The target is a protein of the protease inhibitor I42 family from Methanoregula. Its site is made mostly of loops, with a few strand residues, and mixes hydrophobic side chains with polar and charged ones.

Target sequence: MPGIRYSLGENDSGKTIILGKGDIVEINLRWIPGLGFHWVIPVSGCGLELVNAGTFSDGGDFWNNTGHYRVRYRAVSPGTSIIDGKFILSHEGKGDLGFNLTVIVK

The binder is a nanobody, which starts as: QVQLVETGGGLVQPGGSLRLSCTASGFTFSNSVMTWYRQAPGKQRELVAVILPKTRVSNYTDSVRGRFTISRDNTKNMVYLQMNSLKPEDTAVYYCNVLTSDSWGQGTQVTVSS

Computed backbone of the complex, before any changes:
Amino acid sequence: MPGIRYSLGENDSGKTIILGKGDIVEINLRWIPGLGFHWVIPVSGCGLELVNAGTFSDGGDFWNNTGHYRVRYRAVSPGTSIIDGKFILSHEGKGDLGFNLTVIVK
Amino acid sequence: QVQLVETGGGLVQPGGSLRLSCTASGFTFSNSVMTWYRQAPGKQRELVAVILPKTRVSNYTDSVRGRFTISRDNTKNMVYLQMNSLKPEDTAVYYCNVLTSDSWGQGTQVTVSS
């Protein structure tokens, strides 16, 4: 996708990144289809606009064990945003996988 | 290289129990989301159970909830599936795996028949 400044995975959790207006950050996270687990990704602060979110799997994948949840944000105004995602089981509200990122838009 | 070895399958009567074991290597097991899938003849492989690495929060497909229990031993790099109250529709080859691997073991056959 044109305009992607960063393409990040779970090993990038805890980082601070800098974006200019129009830049996109893409975040790729572990995902399993079904069984009530899903990512909840609150974003606090200002300066980011959600572009898209969805699930992806590599071709030739043998039944969803290689799927990822991908989220893209565009920088739209100066400010600081905090992305704080958790992979949770919806009826329990607990999980032990997270992703956090601080985004500074200049 | 991800390697997965499933054991513990066999022939059992309806209402019986089996305990499946999975030995895993080639990845950091203590940070892994571990899964069990099953595949019946002529059907697509289906997700049966999942367990998270630290909290061990787990869940199951509806058809096995209350009968199957997934567990893990992070010191031995092992995942288990305790299967109770087995039914003929549980007959399948069972596979463990780790997100997000496309490598599969040979699986272990579970046959539930009178």
């Amino acid at each position: 996708m044109p305009g992607i400044r960063y393409s990040l995975g779970e090993n990038d959790s805890g980082k601070t990144i800098i974006l200019g207006k129009g830049d996109i950050v893409e975040i790729n996270l572990r995902w399993i289809p079904g069984l009530g687990f899903h990512w909840v990704i609150p974003v606090s602060g200002c300066g980011l606009e959600l572009v898209n979110a969805g699930t992806f799997s590599d071709g030739g994948d043998f039944w969803n064990n290689t799927g990822h949840y991908r989220v893209r944000y565009r920088a739209v105004s100066p400010g600081t945003s905090i992305i704080d995602g958790k992979f949770i089981l919806s009826h329990e509200g607990k999980g032990d996988l997270g992703f956090n990122l601080t985004v500074i838009v200049k | 290289q991800v390697q997965l070895v499933e054991t513990g399958g066999g022939l059992v009567q309806p209402g019986g129990s089996l305990r499946l074991s999975c030995t895993a290597s080639g990845f950091t097991f203590s940070n892994s989301v571990m899964t069990w899938y099953r595949q019946a003849p002529g059907k697509q492989r289906e997700l049966v159970a999942v367990i998270l690495p630290k909290t061990r929060v787990s869940n199951y497909t509806d058809s096995v909830r209350g009968r199957f229990t997934i567990s893990r031993d992070n010191t031995k790099n092992m995942v288990y599936l305790q299967m109770n109250s087995l039914k003929p529709e549980d007959t399948a080859v069972y596979y463990c795996n780790v997100l997000t691997s496309d490598s599969w073991g040979q699986g272990t056959q579970v046959t539930v028949s009178s």

Residues are numbered sequentially along each chain, not by an antibody scheme. All structures and outcomes here are computed, not measured.

At the start, the binder's CDR2 loop covers target L35, F37, F87 and L89 and hydrogen bonds to D96. CDR1 meets target R30 and L97, while CDR3 and several framework residues lie against target I32 and the loop bearing W63 and N65. The starting design is the first lead, and each candidate is built on the current lead and compared with it.

What happens when CDR2 takes K54P, T55I and S58D together?

Prediction: The modelled interface deteriorates sharply, and the candidate cannot be placed reliably on the target. In the lead, binder K54 and T55 hydrogen bond to target D96 through their backbones, T55 also through its side chain, while S58 is peripheral. Proline lacks a backbone NH and isoleucine a hydroxyl, so disrupted bonding to D96 is a plausible cause, though no substitution is tested alone.

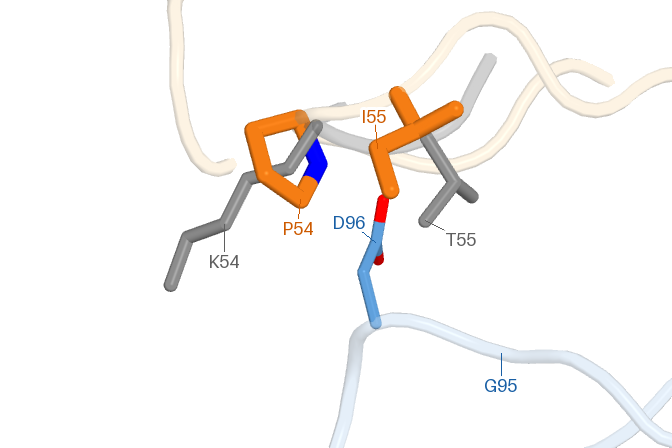
T55I and K54P are laid onto the earlier design's pose near target G95 and D96, with old side chains gray, new ones orange and target residues blue. The close-ups each come from a single predicted structure, whose polar contacts are dashed; the discussion ignores those that don't recur across predictions.

How does the binder fare with S32Y in CDR1 and L99W in CDR3?

Prediction: The modelled interface deteriorates. Binder S32 only grazes target R30, and tyrosine finds no lasting partner. Binder L99 rests on target I32 and N65; tryptophan leaves N65, reaches R30, W39 and F87, and makes a backbone hydrogen bond to R30. Binder W104 gains target W63, but binder L47 loses target I32, suggesting that the added bulk shifts the fit.

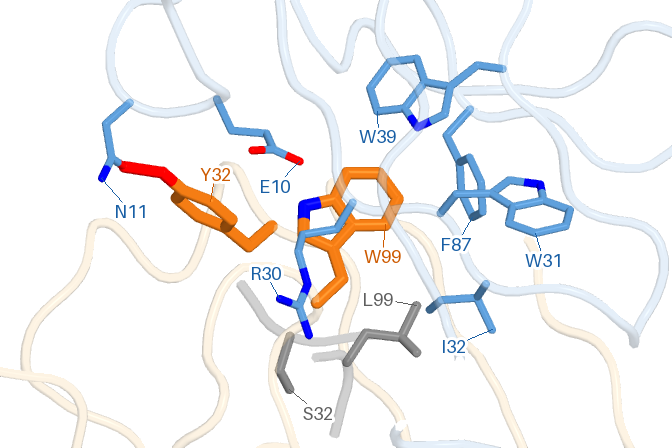
L99W and S32Y are shown with target residues including R30, I32, W39 and F87.

What does L52N do in CDR2?

Prediction: The modelled interface deteriorates greatly. Binder L52 lies against target F37, F87, G95 and D96, and with asparagine no dependable binding arrangement emerges. A polar amide is probably a poor replacement for hydrocarbon beside the target's phenyl rings.

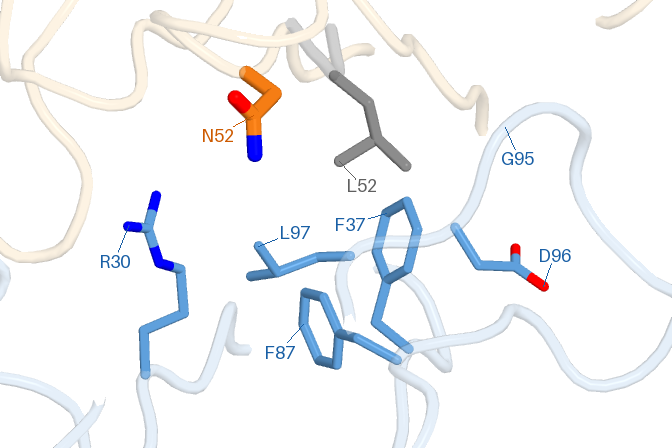
L52N is shown among target F37, F87, G95 and D96.

What if N31E in CDR1 is paired with N59Y in CDR2?

Prediction: There is a large deterioration in the modelled interface, leaving the binder's position uncertain. In the lead, the backbone of binder N31 bonds to target R30, and binder N59 bonds to the backbone of target L35 while touching L89. Tyrosine may be too large to preserve that arrangement, but either substitution could be responsible.

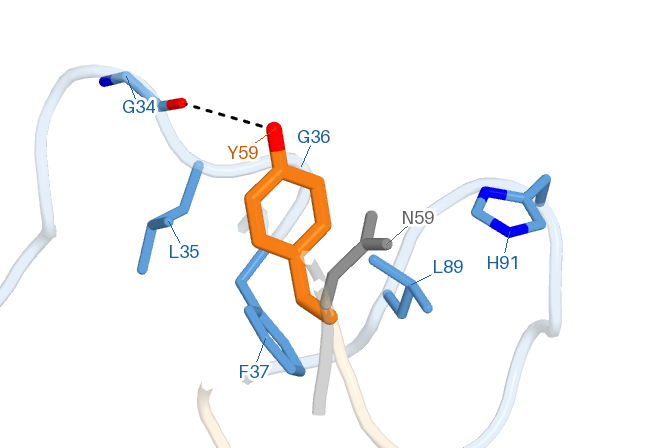
N59Y appears beside target L35, G36, F37 and L89.

What follows from L99Y alone?

Prediction: The modelled interface deteriorates severely. Leucine's contacts with target I32 and N65 give way to no trustworthy placement. A rigid ring with a polar tip may fit poorly here, although size alone cannot explain it, since the candidate with the larger tryptophan suffers less.

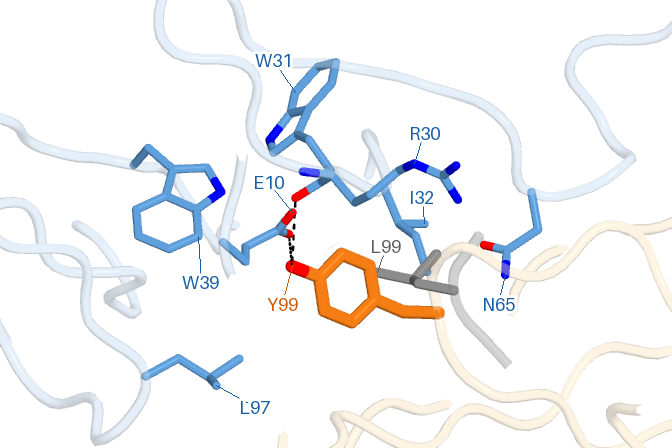
L99Y is drawn with target R30, W31, I32 and N65.

How do V33Y in CDR1 and P53A in CDR2 play out?

Prediction: The modelled interface deteriorates steeply. Both original residues touch target L97, and the proline also meets D96. Tyrosine could crowd this spot, while alanine could loosen CDR2, but the candidate yields no reliable complex in which to distinguish these possibilities.

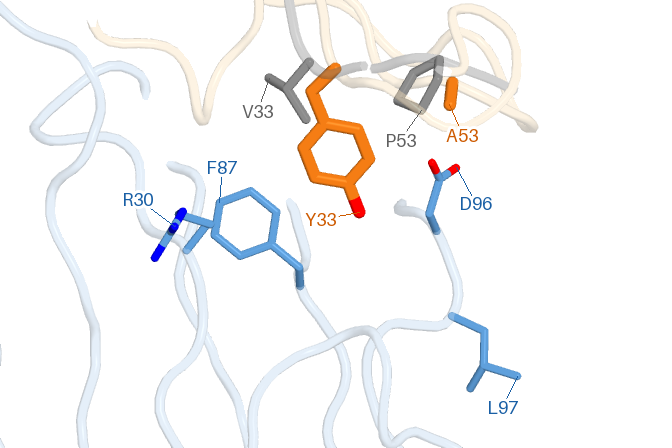
V33Y and P53A are shown near target R30, F87, D96 and L97.

What is the effect of N31R by itself?

Prediction: The modelled interface deteriorates. The backbone hydrogen bond to target R30 disappears, and the new arginine merely brushes target L97. Binder V33 and L99 gain contact with target F87, without making up the difference. Placing a positive charge near the target's arginine may contribute.

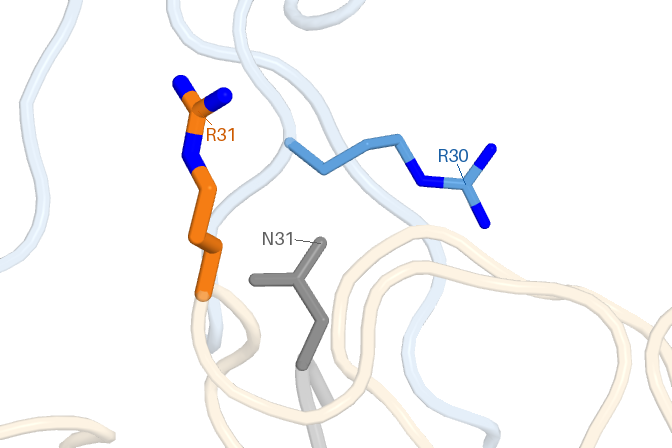
N31R is shown with target R30.

What happens when CDR3 receives N97G and L99F?

Prediction: The modelled interface deteriorates heavily, with no credible placement for the candidate. Both original side chains touch target N65, and the leucine also meets I32. Glycine removes a side chain and phenylalanine adds a ring. The result fits a dislike of aromatics at binder position 99, though the glycine may matter too.

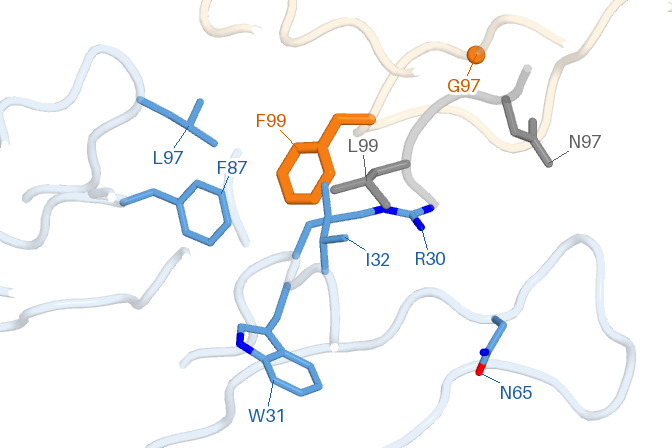
L99F and N97G appear with target R30, I32, N65 and F87.

How does CDR2 respond to P53Y and K54R?

Prediction: The modelled interface improves, and both substitutions enter the current lead. Binder P53 lies against target D96 and L97, whereas tyrosine only skims D96. Arginine keeps lysine's backbone hydrogen bond and packing with D96, and binder Y37 gains contact with target W63. The contacts at the substituted positions do not explain the gain.

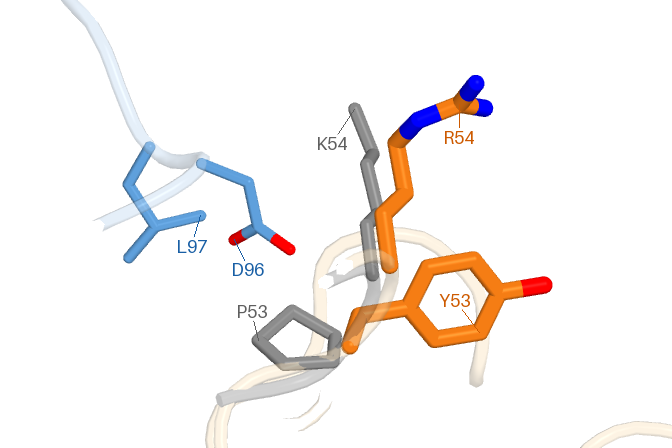
K54R and P53Y are drawn beside target D96 and L97.

What comes of combining L52M in CDR2 with L99M and T100G in CDR3?

Prediction: The modelled interface improves, and all three are carried forward. Binder M52 retains target F37 and D96 but gives up F87 and G95. Binder L99 by now touches target R30, W31, I32 and N65; methionine trades N65 for F87 and L97 and adds a backbone hydrogen bond to R30. Binder G100 exchanges threonine's packing against target R30, T66 and H68 for a bond between its backbone and that of N65.

Elsewhere, binder Y53 now lies against target D96 and hydrogen bonds to it, binder R54 loses its packing there, and binder N31 loses its bond to target R30. Flexible methionine and glycine may let CDR3 settle more closely, but the credit cannot be divided.

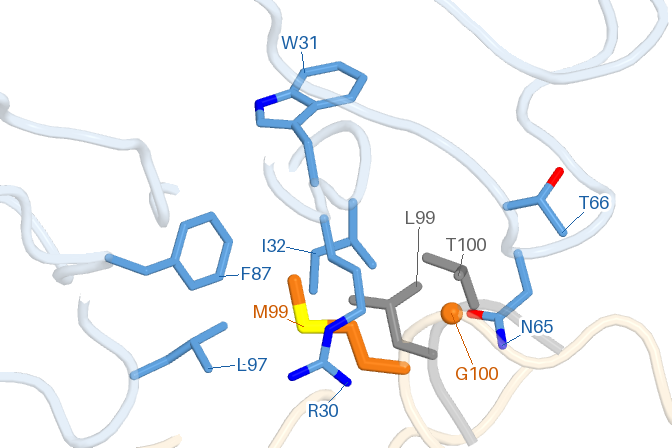
L99M and T100G are shown with target R30, W31, I32, N65, F87 and L97.

What does restoring lysine with R54K do?

Prediction: The modelled interface is essentially unchanged, so the current lead keeps arginine. Binder R54 forms a salt bridge with target D96, whereas lysine simply rests against it. Both make the backbone hydrogen bond, which may matter more than the salt bridge.

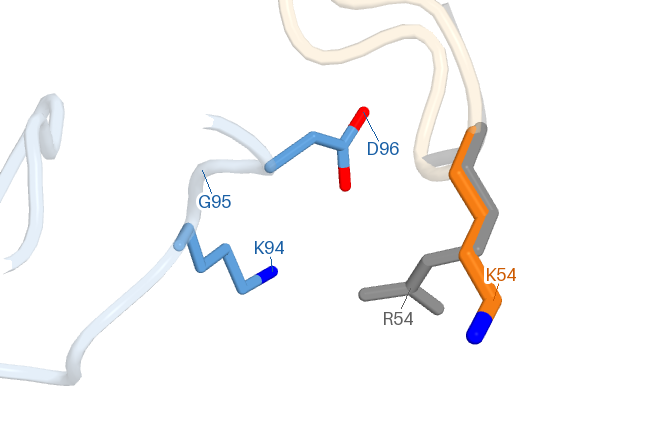
R54K appears near target K94, G95 and D96.

How does T35L in CDR1 affect the design?

Prediction: The modelled interface improves, making this candidate the current lead. Binder T35 hardly reaches target I32 and N65, while leucine sits against I32. The longer, nonpolar side chain probably fills a gap beside this hydrophobic residue, and here the gain belongs to a single substitution.

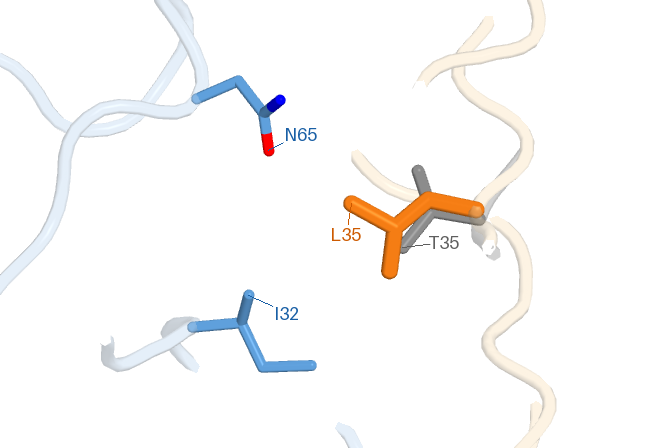
T35L is shown with target I32 and N65.

What if T55Y in CDR2 accompanies G100D in CDR3?

Prediction: The modelled interface deteriorates. Tyrosine keeps the backbone bond to target D96 but loses threonine's side-chain bond and packing there, leaning on K94 and G95 instead. Aspartate preserves the backbone bond with target N65 and touches R30. Binder M52 and R54 regain packing on target F87 and D96, respectively, but binder V50 loses target I32 and binder M99 loses its bond to target R30. The lost hydrogen bonds may outweigh the new packing.

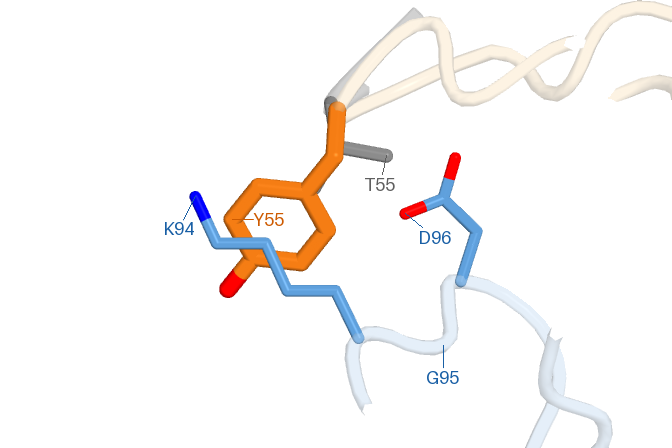
T55Y is drawn with target K94, G95 and D96.

What happens with G100Y on its own?

Prediction: The modelled interface deteriorates. Tyrosine retains the backbone bond with target N65, touches R30 and T66, and hydrogen bonds to target D58. Binder S101 also gains a bond to the backbone of target N65. Yet binder M99 again loses its bond to target R30, suggesting that glycine helps the neighbouring methionine sit well.

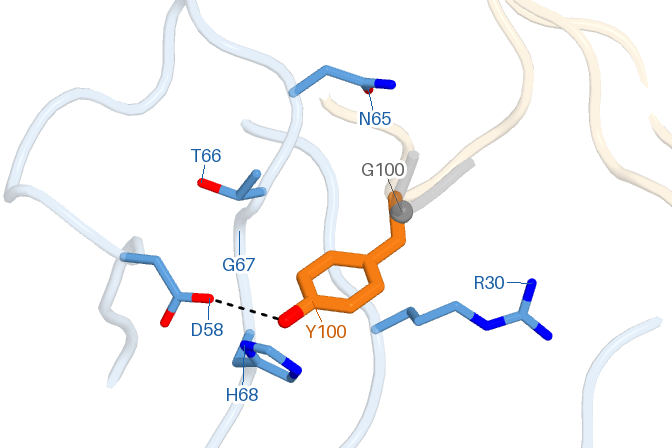
G100Y is shown among target R30, D58, N65 and T66.

Where does L35A in the binder's CDR1 take the design?

Prediction: The modelled interface deteriorates sharply. Alanine scarcely reaches target I32, where leucine rests, and binder V50 loses I32 as well. A new contact between binder D102 and target T66 does not compensate. Together with the threonine comparison, this suggests that the position needs enough hydrophobic length to reach I32.

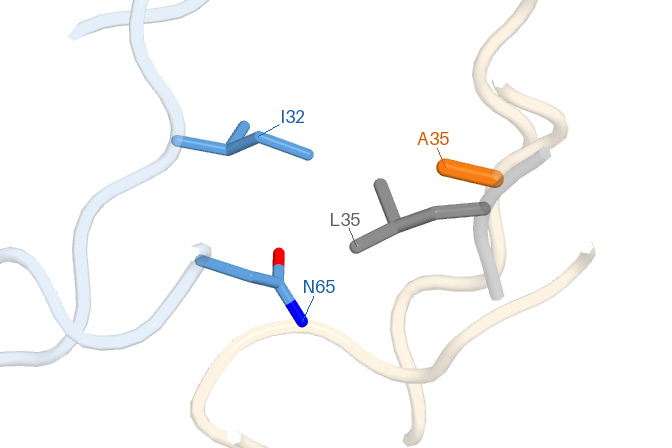
Binder substitution L35A appears beside target I32 and N65.

What is the result of N59D in CDR2?

Prediction: The modelled interface holds about steady, and asparagine stays. Binder N59 bonds to the backbone of target L35 and touches that residue and L89. Aspartate bonds to the backbone of target G36 and touches F37 and L89. These similarly sized polar residues seem to offer comparable arrangements.

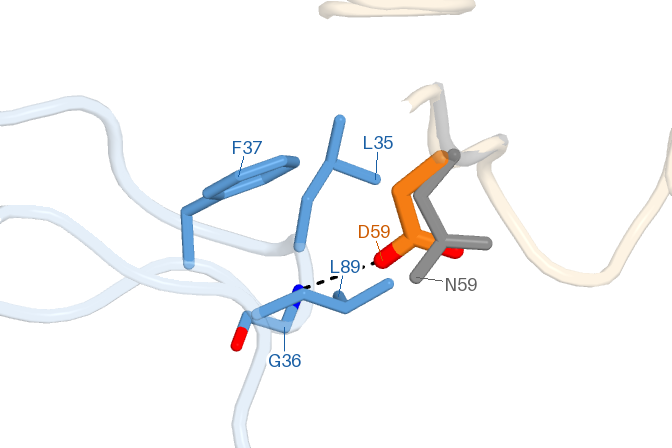
N59D is drawn with target L35, G36, F37 and L89.

How do T55N in CDR2 and S101I in CDR3 fare together?

Prediction: The modelled interface deteriorates greatly. Asparagine keeps the backbone bond and packing with target D96 but lacks threonine's side-chain bond. Isoleucine loses serine's backbone bond to target N65 and only grazes T66. Binder Y37 also parts from target N65, and binder L35 from target I32. The disturbance appears to spread, though its source is not isolated.

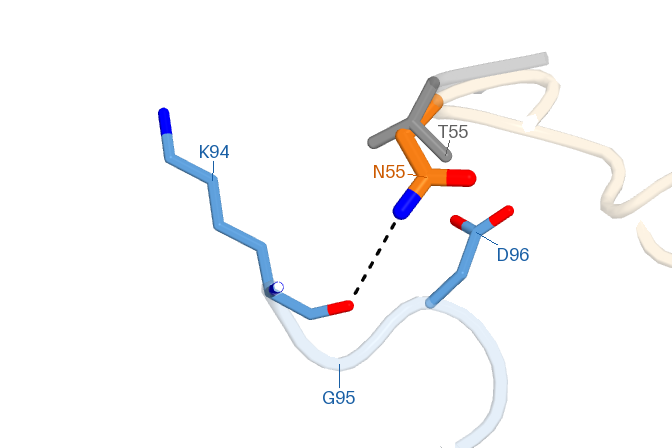
T55N is shown near target K94, G95 and D96.

The best design overall carries T35L, L52M, P53Y, K54R, L99M and T100G. Its modelled interface is greatly improved over the start and is predicted with confidence.

Final sequence: QVQLVETGGGLVQPGGSLRLSCTASGFTFSNSVMLWYRQAPGKQRELVAVIMYRTRVSNYTDSVRGRFTISRDNTKNMVYLQMNSLKPEDTAVYYCNVMGSDSWGQGTQVTVSS

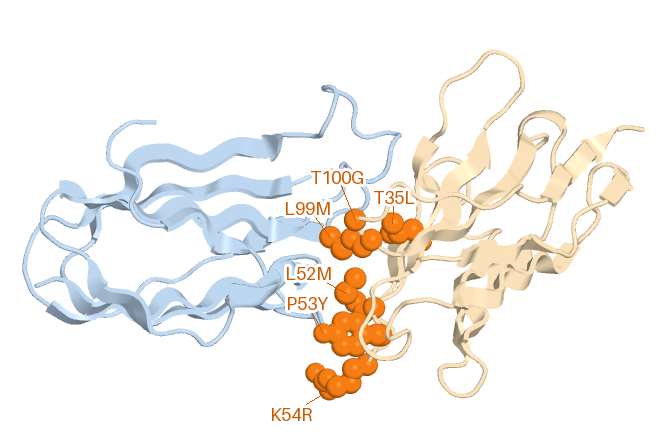
The whole final complex shows the target in pale blue and the binder in pale orange, with side chains that differ from the start as orange spheres.

Against this target, the predictions favor nonaromatic hydrophobic side chains over the patch around I32, F37 and F87. Leucine at binder position 35 is the clearest case, joined by binder L47, V50 and V57, methionine or leucine at 52, and methionine at 99, best seen beside glycine at 100.

They also favor keeping the polar anchors. Target D96 is held by the backbone of binder positions 53 to 55 and the hydroxyl of T55, with either arginine or lysine at 54. Target N65 is held by the CDR3 backbone and binder Y37 and W104, while binder Q44 and R45 cover target W63. Binder position 59 accepts asparagine or aspartate.

On the binder, the predictions argue against alanine at 35, asparagine at 52, arginine at 31 and tyrosine at 99 or 100. Less certainly, because the substitutions come in combinations, they disfavor other aromatics at 99, proline at 54 and replacing T55 or S101. Extra contacts from a larger side chain are not expected to help when they come at the cost of the surrounding fit.